# Binder replacements against a FeoA-like domain

The target is a ferrous iron transporter FeoA-like domain-containing protein from Echinimonadaceae, possibly just one domain of it. The site combines a helical face, a neighboring strand and nearby loops.

Target sequence: MTLDRLKPSQRAVVRAIDCNQPSRGKLMDMGVIPGATITYVRPAPYGKGCQIEVKSTQLMLRGDLAEAIEVQQA

Starting minibinder, 94 residues: QLKKFPHASPEDVRIAEKLAKEVKKLSKEMWANWEEPPFKVEVDGKTFIIDVIGIKIKDGKPRLALSVYEEGSNKSLASMDLSENGEVEVARVN

Folding the sequences together gives this model.
């Protein structure tokens, strides 16, 4: 399933990131890498994006990137 | 500068540093329009794409998370973080 389909407080493990290499590289730099655990915090109040937590960082993602991140719900 | 990124070519580091200065000049526009990437800049006769991946918040401090690459390339040149006050940190040069 993709990251955008999670619900608030759900945790998931990242399986793949299906976007261009520059975007994938930056996501990985921020800790969004295969095998990482993320927490879905809330949908973005202003669009189709979402807020997640990875390690100690909060990250607000655009909707197209949330749809590109494959996860396995924990 | 060059020693911070030992695996990157000196030319790529120099270009990344010039791009960071351009990002600083555009900082207010980028913060106002972060949901409508990409932004384009020209450095040394080449066009570079500045893509905003999202807003990174650590210790209550938001930063735009940027991926920078030459137009038409599939490879990232640099990764940068832009603060609210216009300061740019070059986090990686590939």
């Amino acid at each position: 399933m993709t990251l955008d389909r999670l619900k608030p407080s759900q945790r998931a493990v990242v399986r793949a990131i299906d976007c261009n290499q520059p975007s994938r590289g930056k996501l990985m730099d921020m800790g969004v890498i295969p095998g990482a655990t993320i927490t879905y915090v809330r949908p973005a109040p202003y669009g189709k994006g979402c807020q997640i937590e990875v390690k100690s960082t909060q990250l607000m993602l655009r909707g197209d990137l949330a749809e590109a991140i494959e996860v396995q719900q924990a | 500068q060059l020693k911070k990124f030992p695996h990157a070519s000196p030319e790529d580091v120099r270009i990344a540093e010039k791009l960071a200065k351009e990002v600083k000049k555009l900082s207010k526009e980028m913060w106002a329009n972060w949901e409508e990437p990409p932004f384009k800049v020209e450095v040394d006769g080449k066009t570079f794409i500045i893509d905003v991946i999202g807003i990174k918040i650590k210790d209550g401090k938001p930063r735009l998370a940027l991926s920078v690459y030459e137009e038409g390339s599939n490879k990232s040149l640099a990764s940068m973080d832009l603060s609210e006050n216009g300061e740019v940190e070059v986090a990686r040069v590939n």

On the target, the helical face runs from Q21 to M30 and the strand from T57 to L61, with Y46 and R62 in loops and L65 in another helical segment. All structures and binding outcomes here are computational estimates, and none has been measured.

Each round makes replacements in the binder and compares the result with the template, the best design so far.

Round 1. What follows from I55F in the second strand and N74H in a loop? Prediction: The variant ranks lower. In the template, binder I55 forms a backbone hydrogen bond with target M60, while binder N74 only grazes target Q21 and P22. The variant has no reliably modelled pose, so its contacts cannot explain the loss.

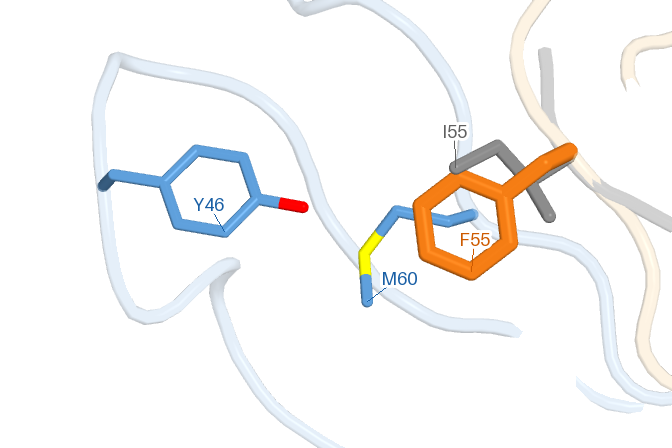
I55F beside target Y46 and M60, with the old side chain gray, the new one orange and target residues blue. Throughout, dashed lines are the polar contacts of just the one model drawn; the text follows the consensus of the predictions, so the two can differ.

Round 2. How does A65L, in the third strand, fare together with N74H? Prediction: A weaker binder is expected. The binder's small A65 rests against target M30, where leucine may need too much room. The new pose is uncertain, however, and N74H could equally be responsible.

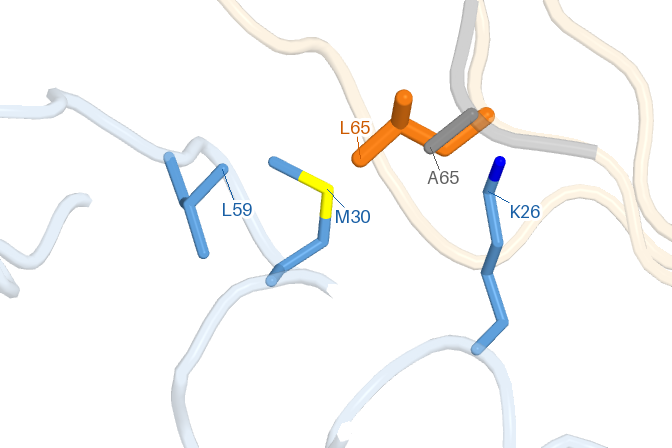
A65L with target K26, M30 and L59.

Round 3. What is the effect of S73M in a loop and S79F in the fourth strand? Prediction: This is a large predicted gain, and both replacements enter the template. Binder S79 hydrogen-bonds to target K26 and D29, whereas F79 lies against target G25, K26 and D29. Glycine leaves room on a helix surface, which the flat ring plausibly covers. Binder position 73 has no stable contact before or after, making F79 the likelier contributor, though it is not tested alone.

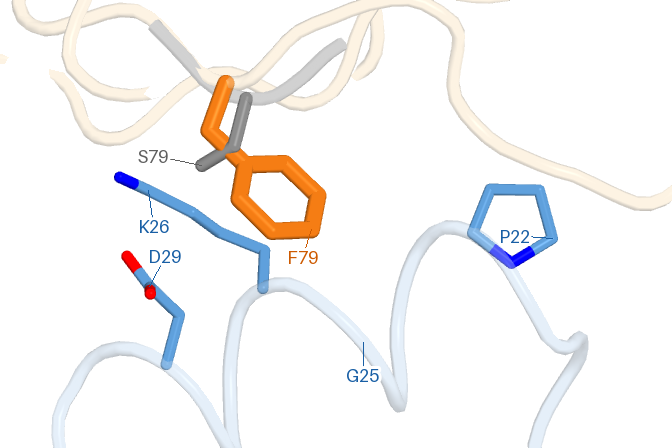
S79F with target P22, G25, K26 and D29.

Round 4. Where do G54L in the second strand and N74W leave the design? Prediction: It falls far behind in the prediction. Binder G54 lightly touches target L59 and M60, and binder N74 skims target Q21 and P22. Both replacements add considerable bulk, which may crowd the interface, but no dependable pose is available to show this.

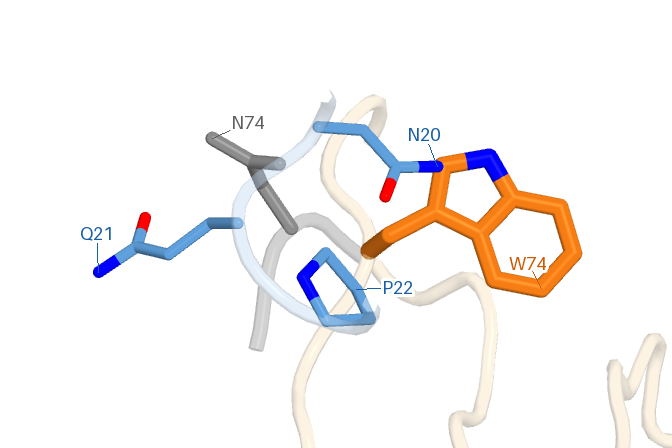
N74W laid onto the template's pose, with target N20, Q21 and P22.

Round 5. How do E35Q in a loop and A91S in the fifth strand compare with the template? Prediction: The variant ranks higher, and both replacements are carried forward. Binder E35 hardly reaches target Y46 and R62, while Q35 packs against that arginine. Binder S91 makes a faint contact with target K26, where alanine had no steady partner. The closer fit may help, although charge offers no obvious reason for preferring glutamine to glutamate beside arginine.

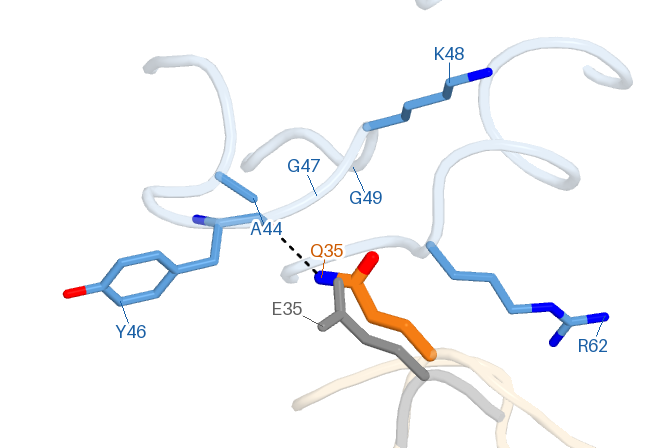
E35Q among target Y46, G47, K48, G49 and R62.

Round 6. What happens with P37Y in a loop and I55R? Prediction: The result is a large predicted loss. Binder P37 rests on target R62, but tyrosine there finds no lasting contact. Binder R55 keeps the backbone bond to target M60 and loses isoleucine's packing against it. Binder W34 also leaves target R62, and binder K56 leaves target M30. New contacts from the binder's N74 and S76 to target Q21 and P22 apparently cannot make up for this.

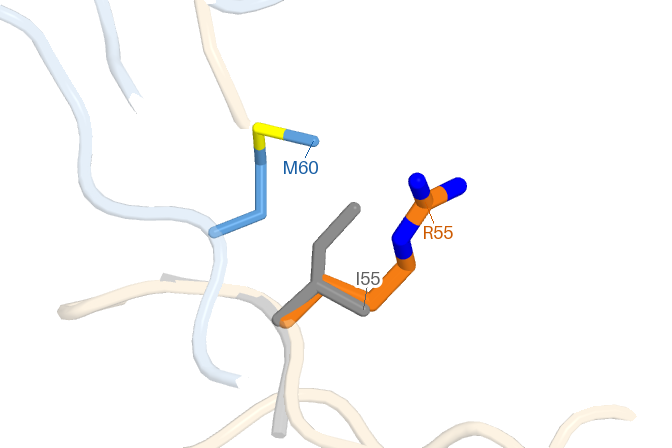
I55R beside target M60.

Round 7. What comes of P37W with L66Y in the third strand? Prediction: The ranking is about level, and the template stays. Binder position 37 loses target R62 and binder W34 loses target M60, while position 66 still only brushes target K26. Meanwhile, binder I53 gains a backbone bond to target R62, and binder S67 and S76 settle against target P22. These shifts may cancel. The proline thus looks dispensable here, which casts more suspicion on I55R in round 6.

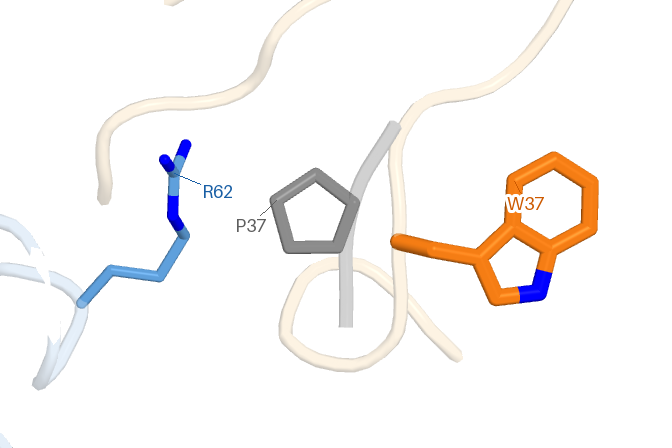
P37W near target R62.

Round 8. How does the design respond to W34F in a loop and F79S? Prediction: It comes out behind in the prediction. Binder W34 spans target M60, L61 and R62, but the smaller F34 contacts target Y46 instead. Binder S79 touches target K26 and hydrogen-bonds to D29, without covering G25. Among other shifts, binder D51 loses its hydrogen bond to target S23. The result fits a preference for the original ring at either position, without separating the two.

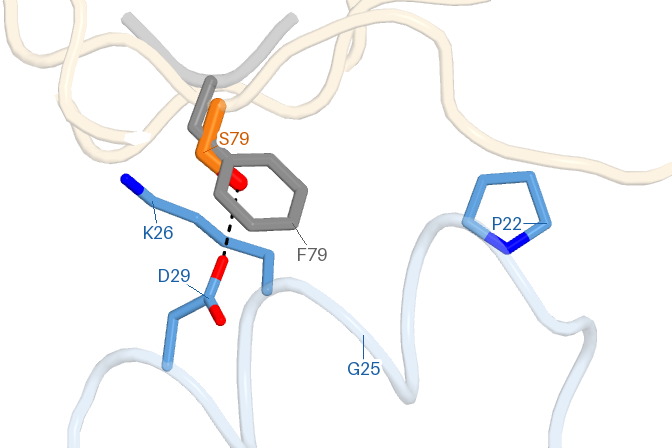
F79S with target P22, G25, K26 and D29.

Round 9. What is expected of S67N in the third strand and R92H in the fifth? Prediction: The variant is expected to be a weaker binder. Binder N67 keeps serine's hydrogen bond to the backbone of target P22, adds one to target S23, and packs against S23 and target K26. Binder H92, shorter than arginine and mostly uncharged, loses the salt bridge to target D29. That loss may outweigh the added contacts.

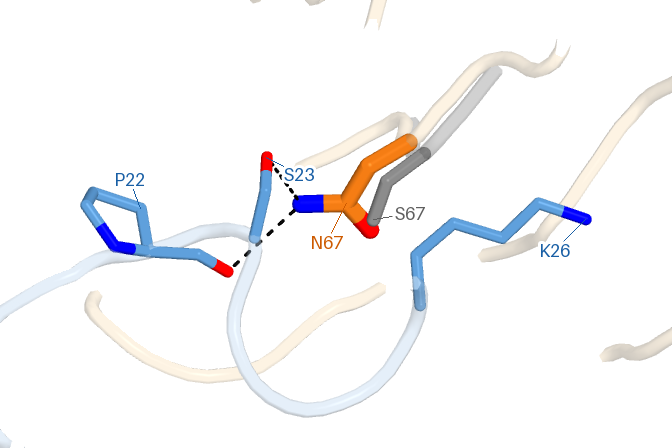
S67N with target P22, S23 and K26.

Round 10. Where does K56I in the second strand, with S76L in a loop, rank? Prediction: It ranks far lower. Binder K56 packs against target M30 and T57, despite lying near the like charge of target K26. Isoleucine removes that charge but contacts target L59 instead. Binder I57 stops packing on target Q58, and the bridge from binder R92 to target D29 breaks. Binder position 76 still only grazes target P22, so disturbance around position 56 seems the likelier cause.

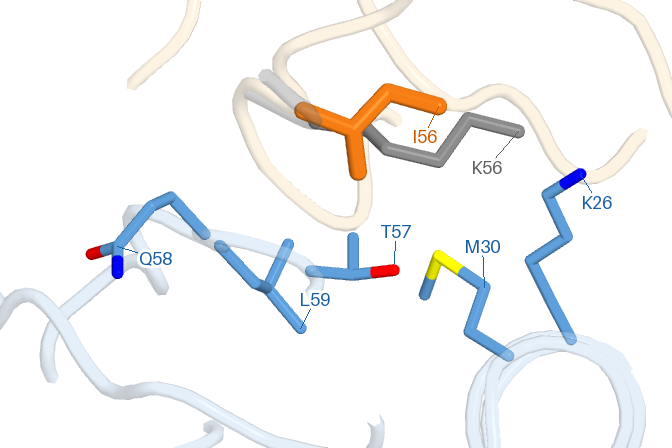
K56I with target K26, M30, T57, Q58 and L59.

Round 11. What do K56Q and, in the third strand, K61V bring? Prediction: The variant comes out ahead in the prediction and becomes the template. Binder Q56 gives up target T57 but stays against target M30, with no positive charge to oppose target K26. Binder position 61 has no steady target contact either way. Since isoleucine is also neutral, the inferred advantage is shedding the charge while keeping the M30 contact, though K61V may contribute.

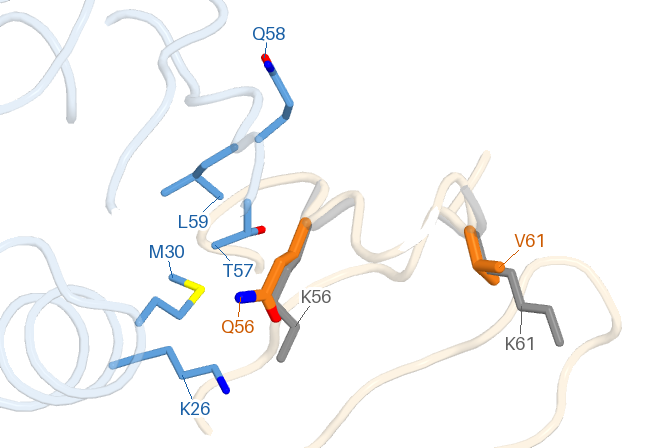
K56Q and K61V, with target K26, M30, T57, Q58 and L59.

Round 12. How do S67W and N74Y fare? Prediction: A much weaker binder is expected. Binder S67 hydrogen-bonds to the backbone of target P22 and sits against target K26, while binder N74 is at the fringe. Tryptophan may be too large for the serine's place, but the variant cannot be positioned with confidence.

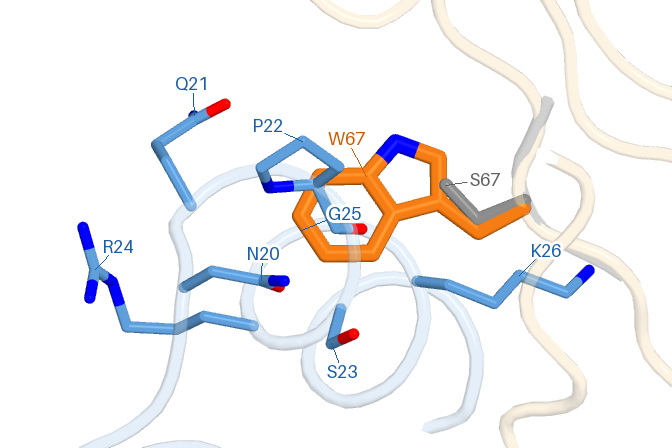
S67W laid onto the template's pose, with target Q21, P22, S23 and K26.

Round 13. What follows from I53W in the second strand and K75V in a loop? Prediction: The predicted loss is large. Binder I53 nestles among target S23, K26, L27, M30 and L65, whereas binder K75 scarcely meets target Q21 and P22. Tryptophan could overfill this largely hydrophobic pocket, although the new pose is too uncertain to confirm it.

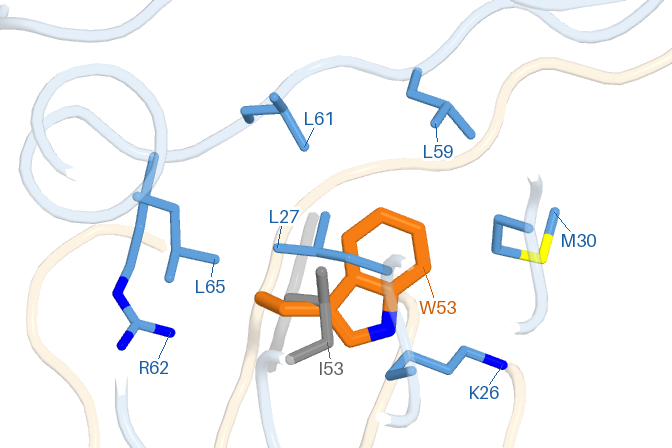
I53W with target K26, L27, M30, L59, L61 and L65.

Round 14. What is the outcome of G54Q with Y69F in the third strand? Prediction: The design ranks far lower. Binder G54 just touches target M60, and binder Y69 rests on target P22. Phenylalanine preserves the ring, so adding a side chain at the glycine is the more suspect change. No trustworthy pose emerges to settle the matter.

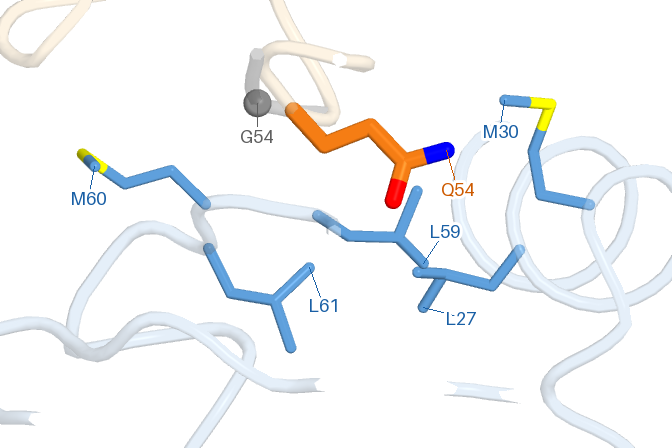
G54Q with target L27, M30, L59, M60 and L61.

Round 15. How does G54E do alongside F79M? Prediction: It ends up far behind in the prediction. The variant puts a charge at binder G54, near target M60, and swaps the ring over target G25, K26 and D29 for a flexible chain. Its pose is again unreliable. Hydrophobic, polar and charged replacements of this glycine all accompany large losses, suggesting a lack of room, though each has a partner replacement.

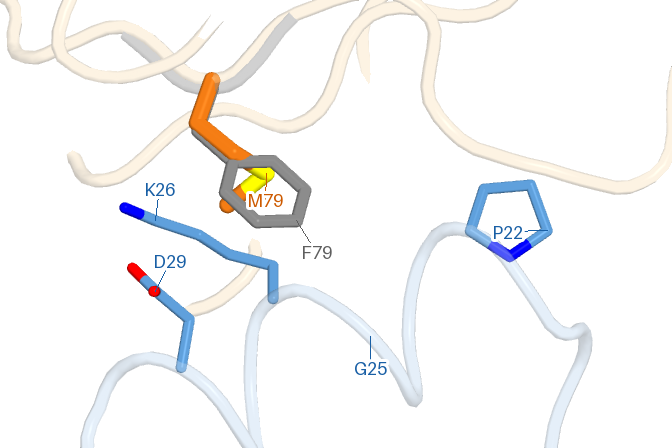
F79M laid onto the template's pose, with target P22, G25, K26 and D29.

Round 16. What results from V52Q in the second strand and S67I? Prediction: Much weaker binding is predicted, with no clear pose. Binder V52 hydrogen-bonds to target R62 through its backbone, which glutamine could also do, though valine better favors a strand. Isoleucine at binder position 67 lacks a side-chain donor for the backbone of target P22. Either change could matter.

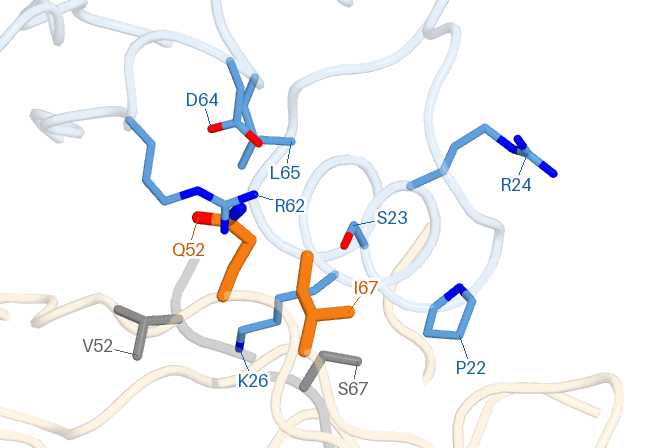
S67I and V52Q laid onto the template's pose, with target P22, S23, K26, R62 and L65.

Round 17. Where do I53F and S67F place the design? Prediction: They bring a large predicted loss. Binder I53 and S67 both touch target K26 in the template, so two rings might crowd that stretch of helix. Phenylalanine also cannot make serine's hydrogen bond to target P22. With the pose unresolved, these remain inferences.

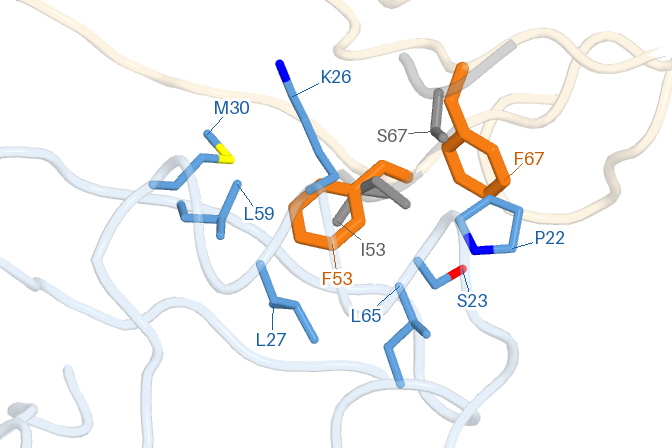
I53F and S67F with target P22, S23, K26, L27, M30 and L65.

Round 18. What happens with Y69R and, in the fourth strand, M80I? Prediction: The variant ranks far lower. Binder R69 still lies against target P22, but without an aromatic face to lay on the proline ring. Binder position 80 loses its slight touch on target K26, and binder S67 loses its hydrogen bond to the P22 backbone. A loosened hold on this end of the helix may explain the loss.

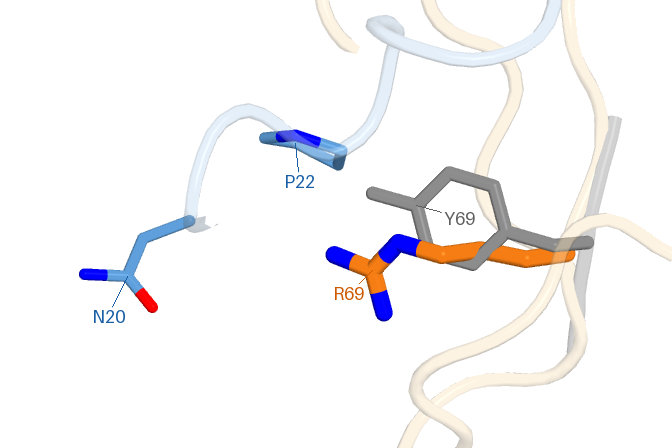
Y69R with target N20 and P22.

The best design is the template from round 11, carrying E35Q, K56Q, K61V, S73M, S79F and A91S. It ranks far higher than the start and has a confidently predicted interface.

Final sequence: QLKKFPHASPEDVRIAEKLAKEVKKLSKEMWANWQEPPFKVEVDGKTFIIDVIGIQIKDGVPRLALSVYEEGMNKSLAFMDLSENGEVEVSRVN

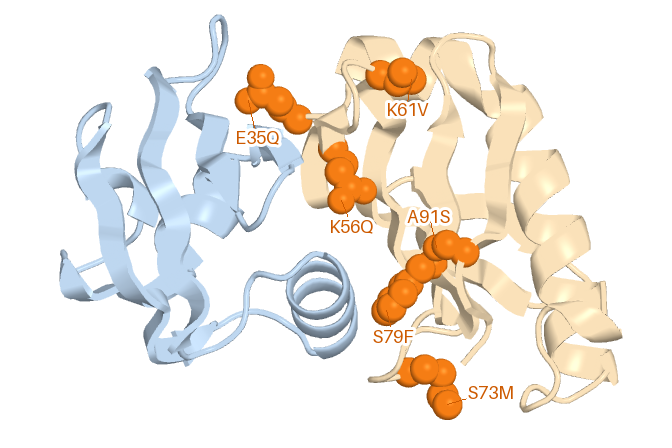
The final complex, with the target pale blue, the binder pale orange and side chains that differ from the start as orange spheres.

What does this target want from a binder? The predictions favor a strand whose backbone bonds to target R62, M60 and Q58, here through binder V52, I55 and I57. Along it, they favor a medium hydrophobic side chain at 53, glycine at 54 and neutral glutamine at 56 against target M30, which the binder's small A65 also meets.

Against the target helix, the favored binder has a ring at 79 over target G25, and a small hydrogen-bond donor at 67 and tyrosine at 69 for target P22. Binder D51, D81 and R92 supply opposite charges to target R62, K26 and D29, respectively. Binder W34 covers target M60 through R62, and binder Q35 finishes hydrogen-bonded to the backbone of target Y46.

The predictions argue against added bulk at binder positions 53, 54, 65 and 67, aromatic residues at 74, a positive charge at 56, and giving up the salt bridge at 92. Because every round pairs two replacements, each of these preferences is an inference.